Interviewer: The target is UDP-2,3-diacylglucosamine diphosphatase from Algiphilus, with this sequence: MIAADPQKEVLFASDMHLPAGPSEYRDALHALLEGPARQAQALFLLGDVFEYWLGDDVSGQDHGETLRALAHCAKTGTRLYFMPGNRDFLVSDRLLSRYGITMLPDPVIVALPDGPALLSHGDQWCTQDEAYQRWRRFAHWRPAQAGFRALPRRLRRQLAQRLRARSQALGRMTADDLLDVNPAAAERAFATFGVRRIIHGHTHRPDIHAMRGGTRIVLPDWRPGDYRYLRADCRGLTIHRIR

The starting minibinder is: MLEFKPDDKYGFIIIPLPKDYKNLSKEEKKELIKNYFYDENGKFKFDSPYLKKVAEKMLELFK

Folding the sequences together gives this model.
């Protein structure tokens, strides 16, 4: 039976930053996949699911248990969608398709039961962070990606370790207005894409922003003991904790 | 282009955007969205009154 209510719910989550190997973060994701996601028609993963993706050869192996858990969830009937973030953009469509996961472009419009929403990771709207935007343009340049994938696996792991150590030293939890979404860029997105709702992650500043053009919802980033997701159903959007 | 085929089983529709979407005029964007949902004769492409309401609400935003 297809009703206009709970059987059509969809879930959104992002910014889990899973490390390689066992972790409380991985356990929380698997709990989501084994519980709420099985009750939903779809789960949208809006980027930075993995702390780093170093190529399918390295990270596909390192995250094999998680990829298999995602595939198992997909086999039970839940549609899985993955949008790359700034940490995991090197994951391939081919690998994801093998595990029953559909890669999404960024941005993309989803027409939800209560209206359309623009989905994005959100990093492209941090336009006041000029150094990051310059890096982002380089990181999305296909020859640069091919060059990185051609590096020996050991070197790629060493680079990732340096990036992780630098990020930890800088105190990644510090709120910095230069790292947030530029409000003007977000306002333009409502008009540009013809929506009154935006759902995104990246900034690690979960909130619901009332803006001139509509509502911008920032997905909760995952923190120790604090694992949340967004649910959309016929009644609207609500935040839930994974238990 | 990714194939996101709506049907009445899904409670959502994914609308792929062309690379030049940002460069389109308001009317061109409206026509692109309209052509996603309606055929050349103006007939709704999908057998779902639910999806038709979703399409109508989306097109309302471009008035």
């Amino acid at each position: 039976m297809i009703a206009a209510d709970p059987q059509k719910e969809v879930l959104f989550a992002s910014d889990m930053h899973l490390p390689a190997g066992p972790s409380e973060y991985r356990d929380a994701l698997h709990a989501l996949l084994e519980g709420p996601a099985r009750q939903a028609q779809a789960l949208f993963l809006l980027g930075d699911v993995f702390e780093y993706w170093l190529g399918d050869d390295v990270s596909g192996q390192d995250h094999g248990e998680t990829l298999r858990a995602l595939a198992h969830c997909a086999k039970t009937g839940t549609r899985l969608y993955f949008m790359p973030g700034n940490r995991d953009f090197l994951v391939s469509d081919r690998l994801l398709s093998r595990y029953g996961i559909t890669m999404l472009p960024d941005p993309v419009i989803v027409a939800l039961p209560d209206g359309p929403a623009l989905l994005s990771h959100g990093d492209q709207w941090c336009t006041q962070d000029e150094a990051y935007q310059r890096w982002r343009r380089f990181a999305h340049w296909r020859p640069a990606q091919a060059g990185f994938r051609a590096l020996p696996r050991r070197l790629r792991r060493q680079l990732a370790q340096r990036l992780r150590a630098r990020s930890q030293a800088l105190g990644r939890m510090t709120a910095d207005d230069l790292l947030d979404v530029n409000p003007a860029a977000a306002e333009r997105a409502f008009a540009t894409f013809g929506v009154r709702r935006i759902i995104h992650g990246h900034t690690h500043r979960p909130d619901i922003h009332a803006m001139r053009g509509g509502t911008r919802i920032v997905l909760p980033d995952w923190r120790p003991g604090d694992y949340r997701y967004l649910r959309a159903d016929c009644r609207g959007l609500t935040i839930h904790r994974i238990r | 282009m990714l194939e996101f085929k709506p049907d009445d089983k899904y409670g959502f529709i994914i609308i792929p955007l062309p690379k030049d979407y940002k460069n389109l005029s308001k009317e061109e964007k409206k026509e692109l969205i309209k052509n996603y949902f309606y055929d050349e004769n103006g007939k709704f492409k999908f057998d779902s009154p639910y999806l038709k309401k979703v399409a109508e609400k989306m097109l309302e935003l471009f008035k």

Designer: All structures and binding effects here are predicted by computation rather than measured.

Interviewer: What does p.Phe12Trp do to the binder?

Designer: It scores below the starting design. The binder's Phe12 reaches from a loop into a largely hydrophobic patch that includes target Val10, Phe44, Tyr81 and Val110. Tryptophan may be too bulky there, though this candidate cannot be placed reliably.

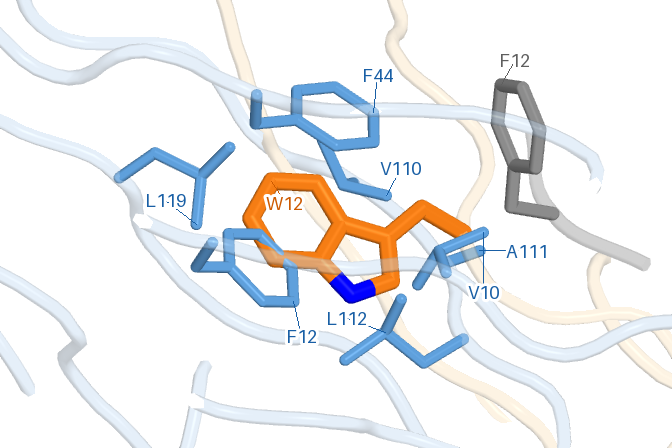
The p.Phe12Trp mutation overlaid on the earlier pose, with the old side chain gray, the new one orange, and target residues including Val10, Phe44 and Val110 blue. Each close-up shows one of several predicted models, with close polar atoms joined by dashes; the text follows the consensus of the predictions, so the two can differ.

Interviewer: And p.Lys29His, in the first helix?

Designer: Binding is less likely, by the model. The binder's Lys29 hydrogen-bonds to the backbone of target Thr192. The shorter histidine may not reach, but its pose is uncertain.

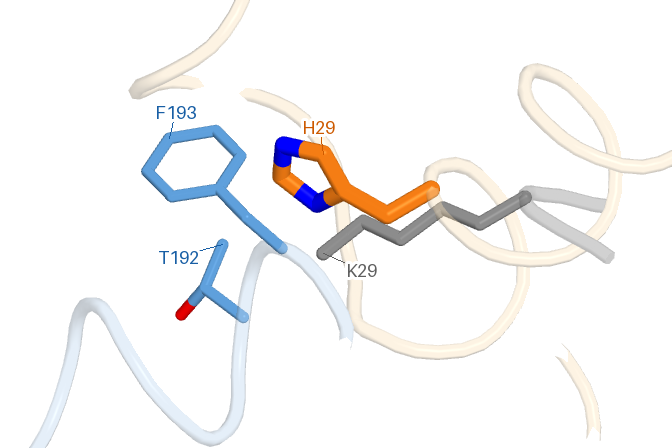
The p.Lys29His mutation with target Thr192 and Phe193.

Interviewer: How does p.Ile14Leu fare?

Designer: It scores about level with the starting design, which remains the current lead. Both loop side chains rest against target Phe44 and Tyr81, while leucine trades target Leu104 for Val110. Binder Lys9 loses a backbone hydrogen bond to target Lys8. The patch seems to accept either hydrophobic shape.

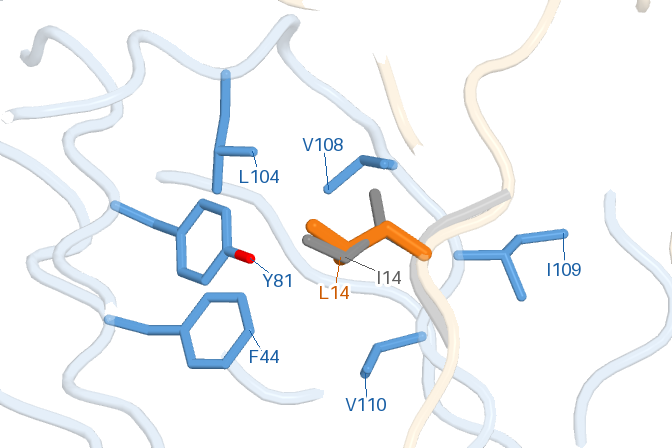
The p.Ile14Leu mutation with target Phe44, Tyr81, Leu104 and Val110.

Interviewer: What about p.Val54Asn, in the second helix?

Designer: This candidate is more likely to bind, by the model, and becomes the current lead. Valine contacts only target Ala111. Asparagine keeps that, adds target Gly115 and hydrogen-bonds to the backbone of target Leu112, plausibly satisfying an exposed polar group. Binder Ile13 and Lys57 also gain packing against target Ala111 and Pro116, respectively.

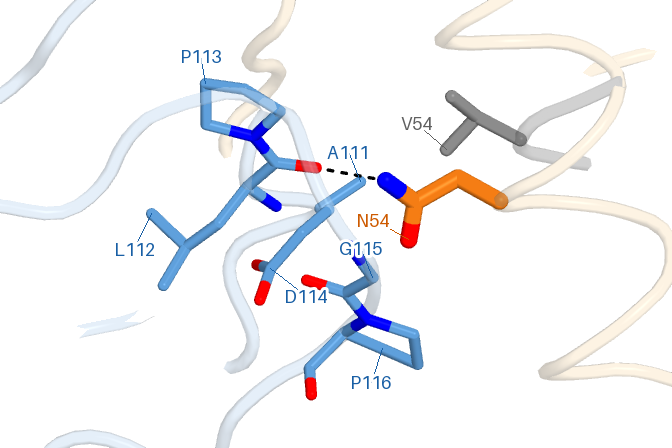
The p.Val54Asn mutation with target Ala111, Leu112 and Gly115.

Interviewer: What happens with p.Ile13Gln + p.Ile14Glu?

Designer: The pair scores far below the current lead. Binder Ile13 pairs backbone to backbone with target Ala111, and binder Ile14 covers target Phe44, Tyr81 and Leu104. Burying a charge there is probably costly, but no dependable pose emerges, and the two effects cannot be separated.

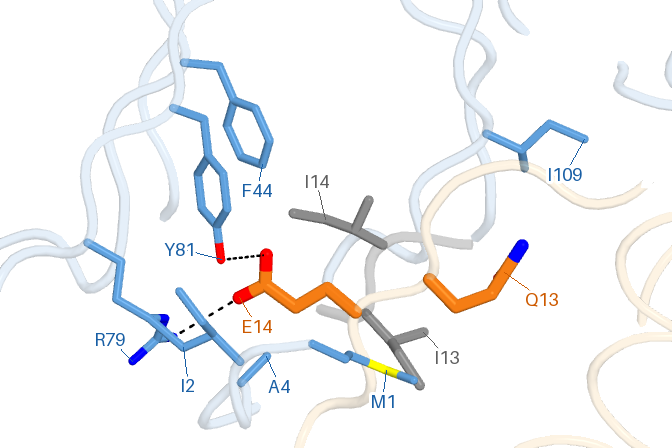
The p.Ile13Gln + p.Ile14Glu mutations with target Phe44, Arg79, Tyr81 and Ile109.

Interviewer: And p.Asp7Glu + p.Leu17Phe?

Designer: By the model, it is far less likely to bind. In the current lead, loop residue Asp7 forms a salt bridge with target Arg79, while binder Leu17 sits against target Ile109 and Phe193. Both replacements keep the general chemistry but add size, so either might spoil the fit. The new pose is too uncertain to tell.

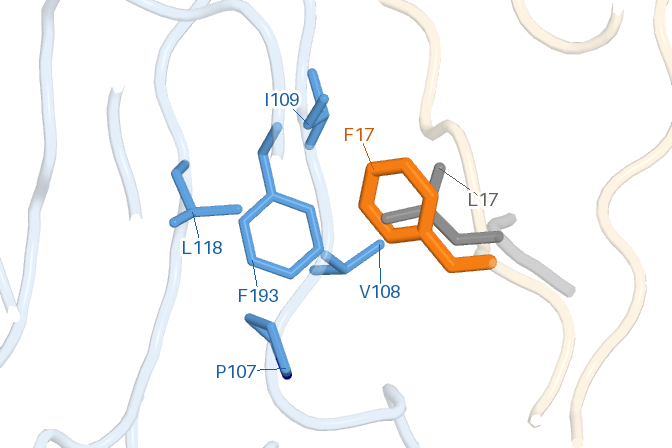
The p.Leu17Phe mutation with target Ile109 and Phe193.

Interviewer: Where does p.Gly11Arg + p.Leu61Tyr land?

Designer: It scores above the current lead, and both mutations carry forward. On the second helix, Tyr61 keeps leucine's contacts with target Gly194, Val195 and Arg196 and adds Ala191. Binder loop position 11 only grazes the target before and after. The binder also shifts: its Ile13, Ile15 and Tyr50 gain target Phe44, Val110 and Ala4, respectively, while its Phe12 leaves target Val10, Gln41 and Ala42. Tyrosine's broader surface may help, but neither mutation is isolated.

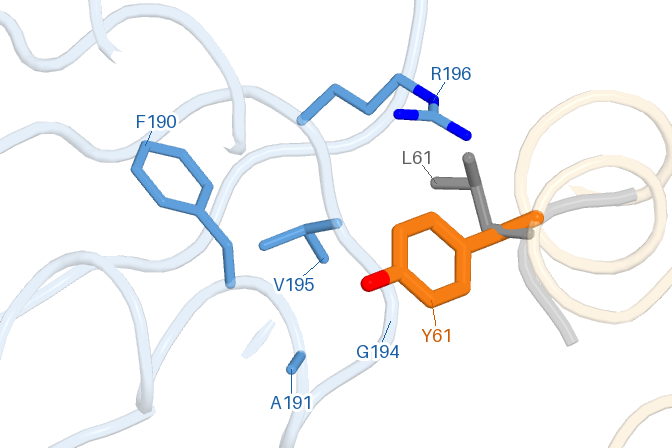
The p.Leu61Tyr mutation with target Ala191, Gly194, Val195 and Arg196.

Interviewer: What comes of p.Lys22Arg + p.Asn35Ser?

Designer: It scores below the current lead. Binder loop residue 22 skims target Thr192, and as arginine also Gln124, while binder residue 35 makes no lasting contact. The pose moves, undoing the packing just gained by binder Ile13, Ile15 and Tyr50, for no clear local reason.

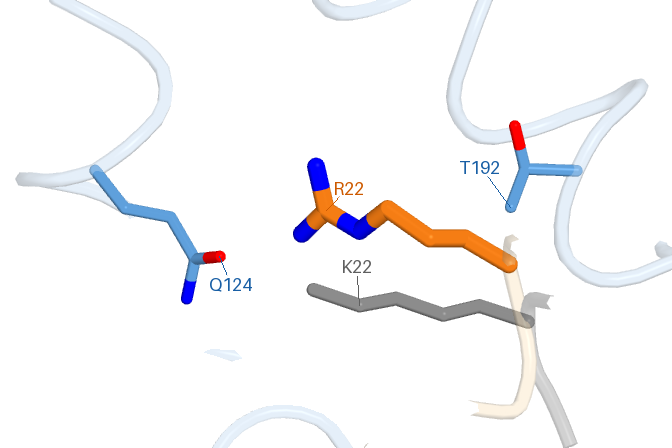
The p.Lys22Arg mutation with target Gln124 and Thr192.

Interviewer: How about p.Leu51Phe, in the second helix?

Designer: The model makes it less likely to bind. Either side chain only brushes target Ala111, yet the binder shifts and loses that same packing, despite new hydrogen bonds to target Gln41 and Arg79. The ring might alter how the helix sits within the binder.

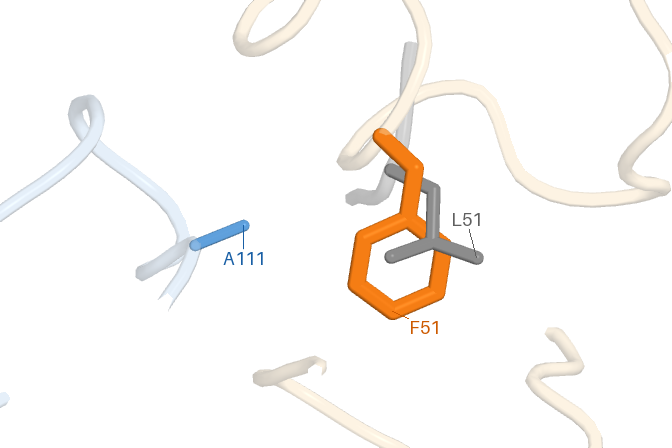
The p.Leu51Phe mutation with target Ala111.

Interviewer: And p.Ile15Val + p.Lys53Trp?

Designer: That scores below the current lead. Binder Val15 keeps the backbone hydrogen bond and packing with target Ile109 but loses Val110 and Ala111. On the second helix, Lys53 lies against target Asp114, which tryptophan hardly reaches. Reduced hydrophobic coverage or the loss of a complementary charge could be responsible.

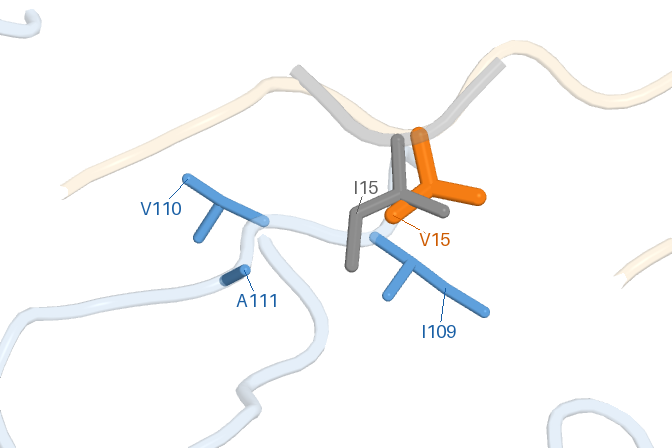
The p.Ile15Val mutation with target Ile109, Val110 and Ala111.

Interviewer: What does p.Arg11Lys + p.Tyr21Phe give?

Designer: A candidate less likely to bind, by the model. Binder Lys11 gains a backbone hydrogen bond to target Gln41, and either ring at binder loop position 21 meets target Phe193. The pose shifts, trading packing elsewhere, but the contacts offer no clear explanation.

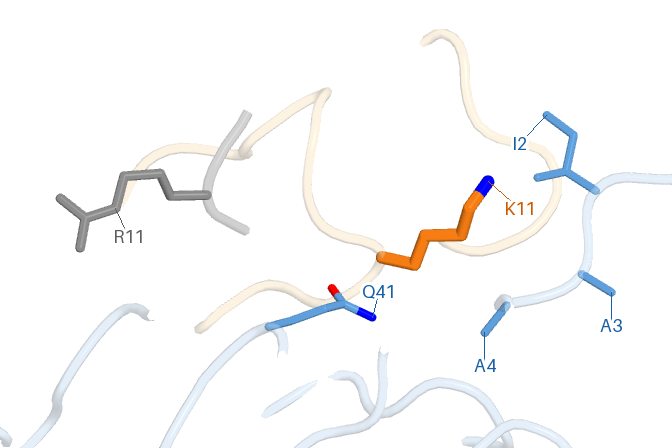
The p.Arg11Lys mutation, with the old binder overlaid on the new pose, and target Ile2, Ala3, Ala4 and Gln41.

Interviewer: What about p.Asn35Ser alone?

Designer: It scores below the current lead. Neither side chain at this first-helix position steadily touches the target, though the pose changes. Any effect is presumably indirect, and this mutation could account for the earlier result with p.Lys22Arg.

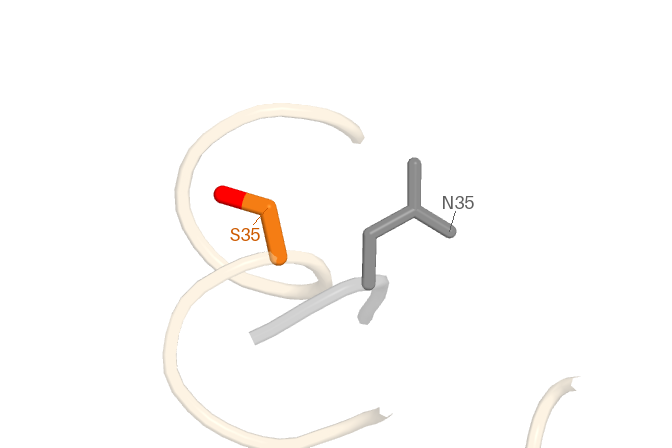
The p.Asn35Ser mutation, with no target residue near enough to draw.

Interviewer: How does p.Ile15Phe compare?

Designer: Binding becomes less likely, by the model. Like valine, phenylalanine holds on to target Ile109 but gives up Val110 and Ala111. With both a smaller and a larger side chain losing those contacts, isoleucine's shape seems to suit this target strand.

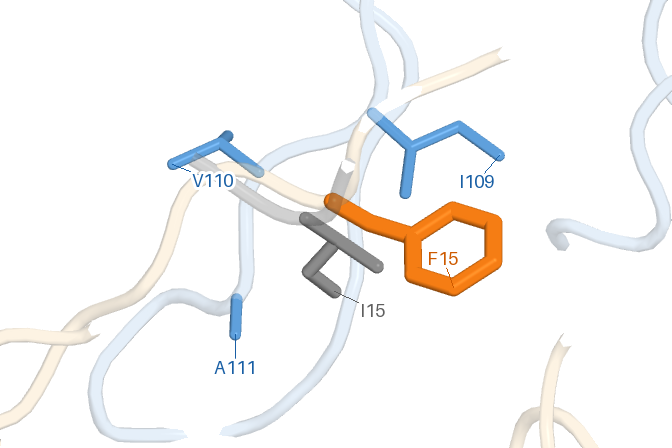
The p.Ile15Phe mutation with target Ile109, Val110 and Ala111.

Interviewer: And p.Leu51Thr?

Designer: This one scores far below the current lead. The faint contact with target Ala111 disappears and the binder shifts. That contact seems too small to explain the drop. Since phenylalanine also does worse, leucine may support the binder's own fold, and threonine is both more polar and less suited to helices.

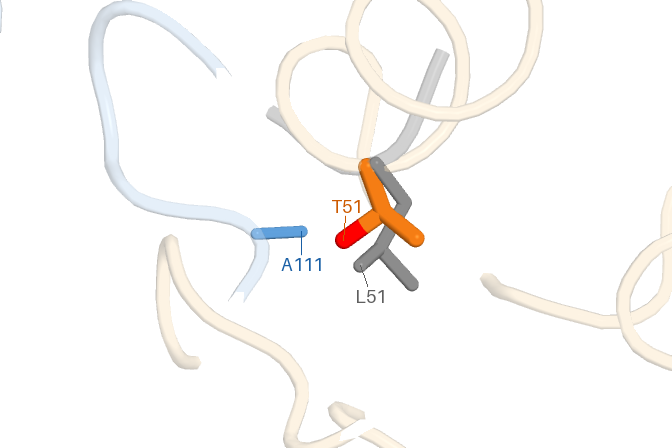
The p.Leu51Thr mutation with target Ala111.

Interviewer: What follows from p.Leu17Asn + p.Lys57Phe?

Designer: It is far less likely to bind, by the model, and has no trustworthy pose. Binder Leu17 offers target Ile109 a hydrophobic surface that asparagine lacks. Binder Lys57 rests on target Pro116 and hydrogen-bonds to the backbone of Asp114, which a phenyl ring cannot do. Either loss could matter.

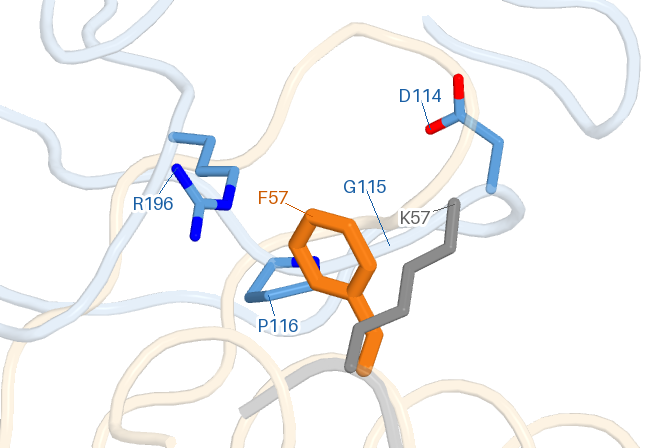
The p.Lys57Phe mutation overlaid on the earlier pose, with target Asp114, Gly115, Pro116 and Arg196.

Interviewer: What about p.Asn54Val + p.Phe62Arg?

Designer: It scores far above the current lead and replaces it. Near the binder's end, Arg62 keeps phenylalanine's contact with target Gly194 and adds hydrogen bonds to the backbone of target Phe193 and Gly194. The restored Val54 contacts only target Ala111, giving up asparagine's hydrogen bond. The pose shifts, and binder Arg11 gains a backbone hydrogen bond to target Gln41 while approaching the like charge of target Lys8. Arginine's bonds plausibly drive the gain, since valine scores below asparagine earlier, but no candidate isolates them.

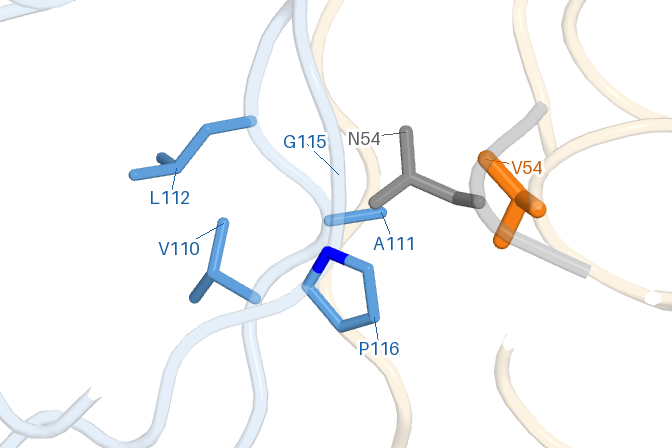
The p.Asn54Val mutation with target Ala111, Leu112, Gly115 and Pro116.

Interviewer: And p.Tyr61Phe?

Designer: By the model, binding is far less likely. Binder Tyr61 spans target Pro116, Gly194, Val195 and Arg196, whereas phenylalanine keeps only Gly194 and Arg196. The pose moves, and binder Leu2 loses target Pro105. The hydroxyl may help seat the ring, although no hydrogen bond to the target explains it.

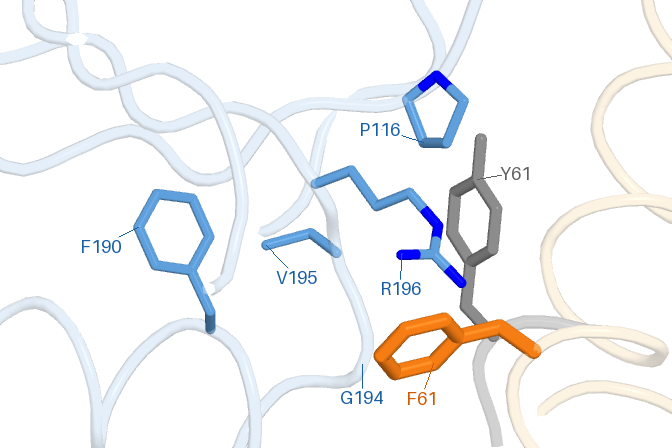
The p.Tyr61Phe mutation with target Pro116, Gly194, Val195 and Arg196.

Interviewer: Which design comes out best overall?

Designer: The one carrying p.Gly11Arg + p.Leu61Tyr + p.Phe62Arg, with position 54 back to valine. It scores far above the start, and its interface is confidently predicted. Its sequence is: MLEFKPDDKYRFIIIPLPKDYKNLSKEEKKELIKNYFYDENGKFKFDSPYLKKVAEKMLEYRK

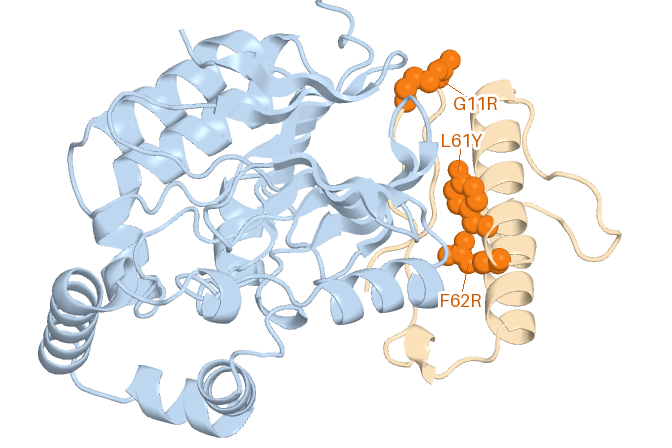
The whole final complex, with the target pale blue, the binder pale orange, and side chains that differ from the start as orange spheres.

Interviewer: So what does this target want from a binder?

Designer: The predictions favor an extended segment whose Ile13 and Ile15 pair with the backbone of target Ala111 and Ile109. Around it, they favor closely fitted hydrophobic side chains: Phe12 and isoleucine or leucine at 14 near target Tyr81, and Leu17 and Tyr21 against target Phe193.

They also favor long hydrogen-bond donors that reach the target's backbone, with binder Lys29 to Thr192, Lys57 to Asp114, and Arg62 to Phe193 and Gly194. Binder position 61 prefers tyrosine to phenylalanine, while 54 accommodates valine or asparagine.

They argue against larger rings at binder positions 12 and 15 and, on evidence from paired mutations, against polar side chains at 13, 14 and 17. They also favor keeping binder Leu51 and Asn35, even though these make little or no contact with the target.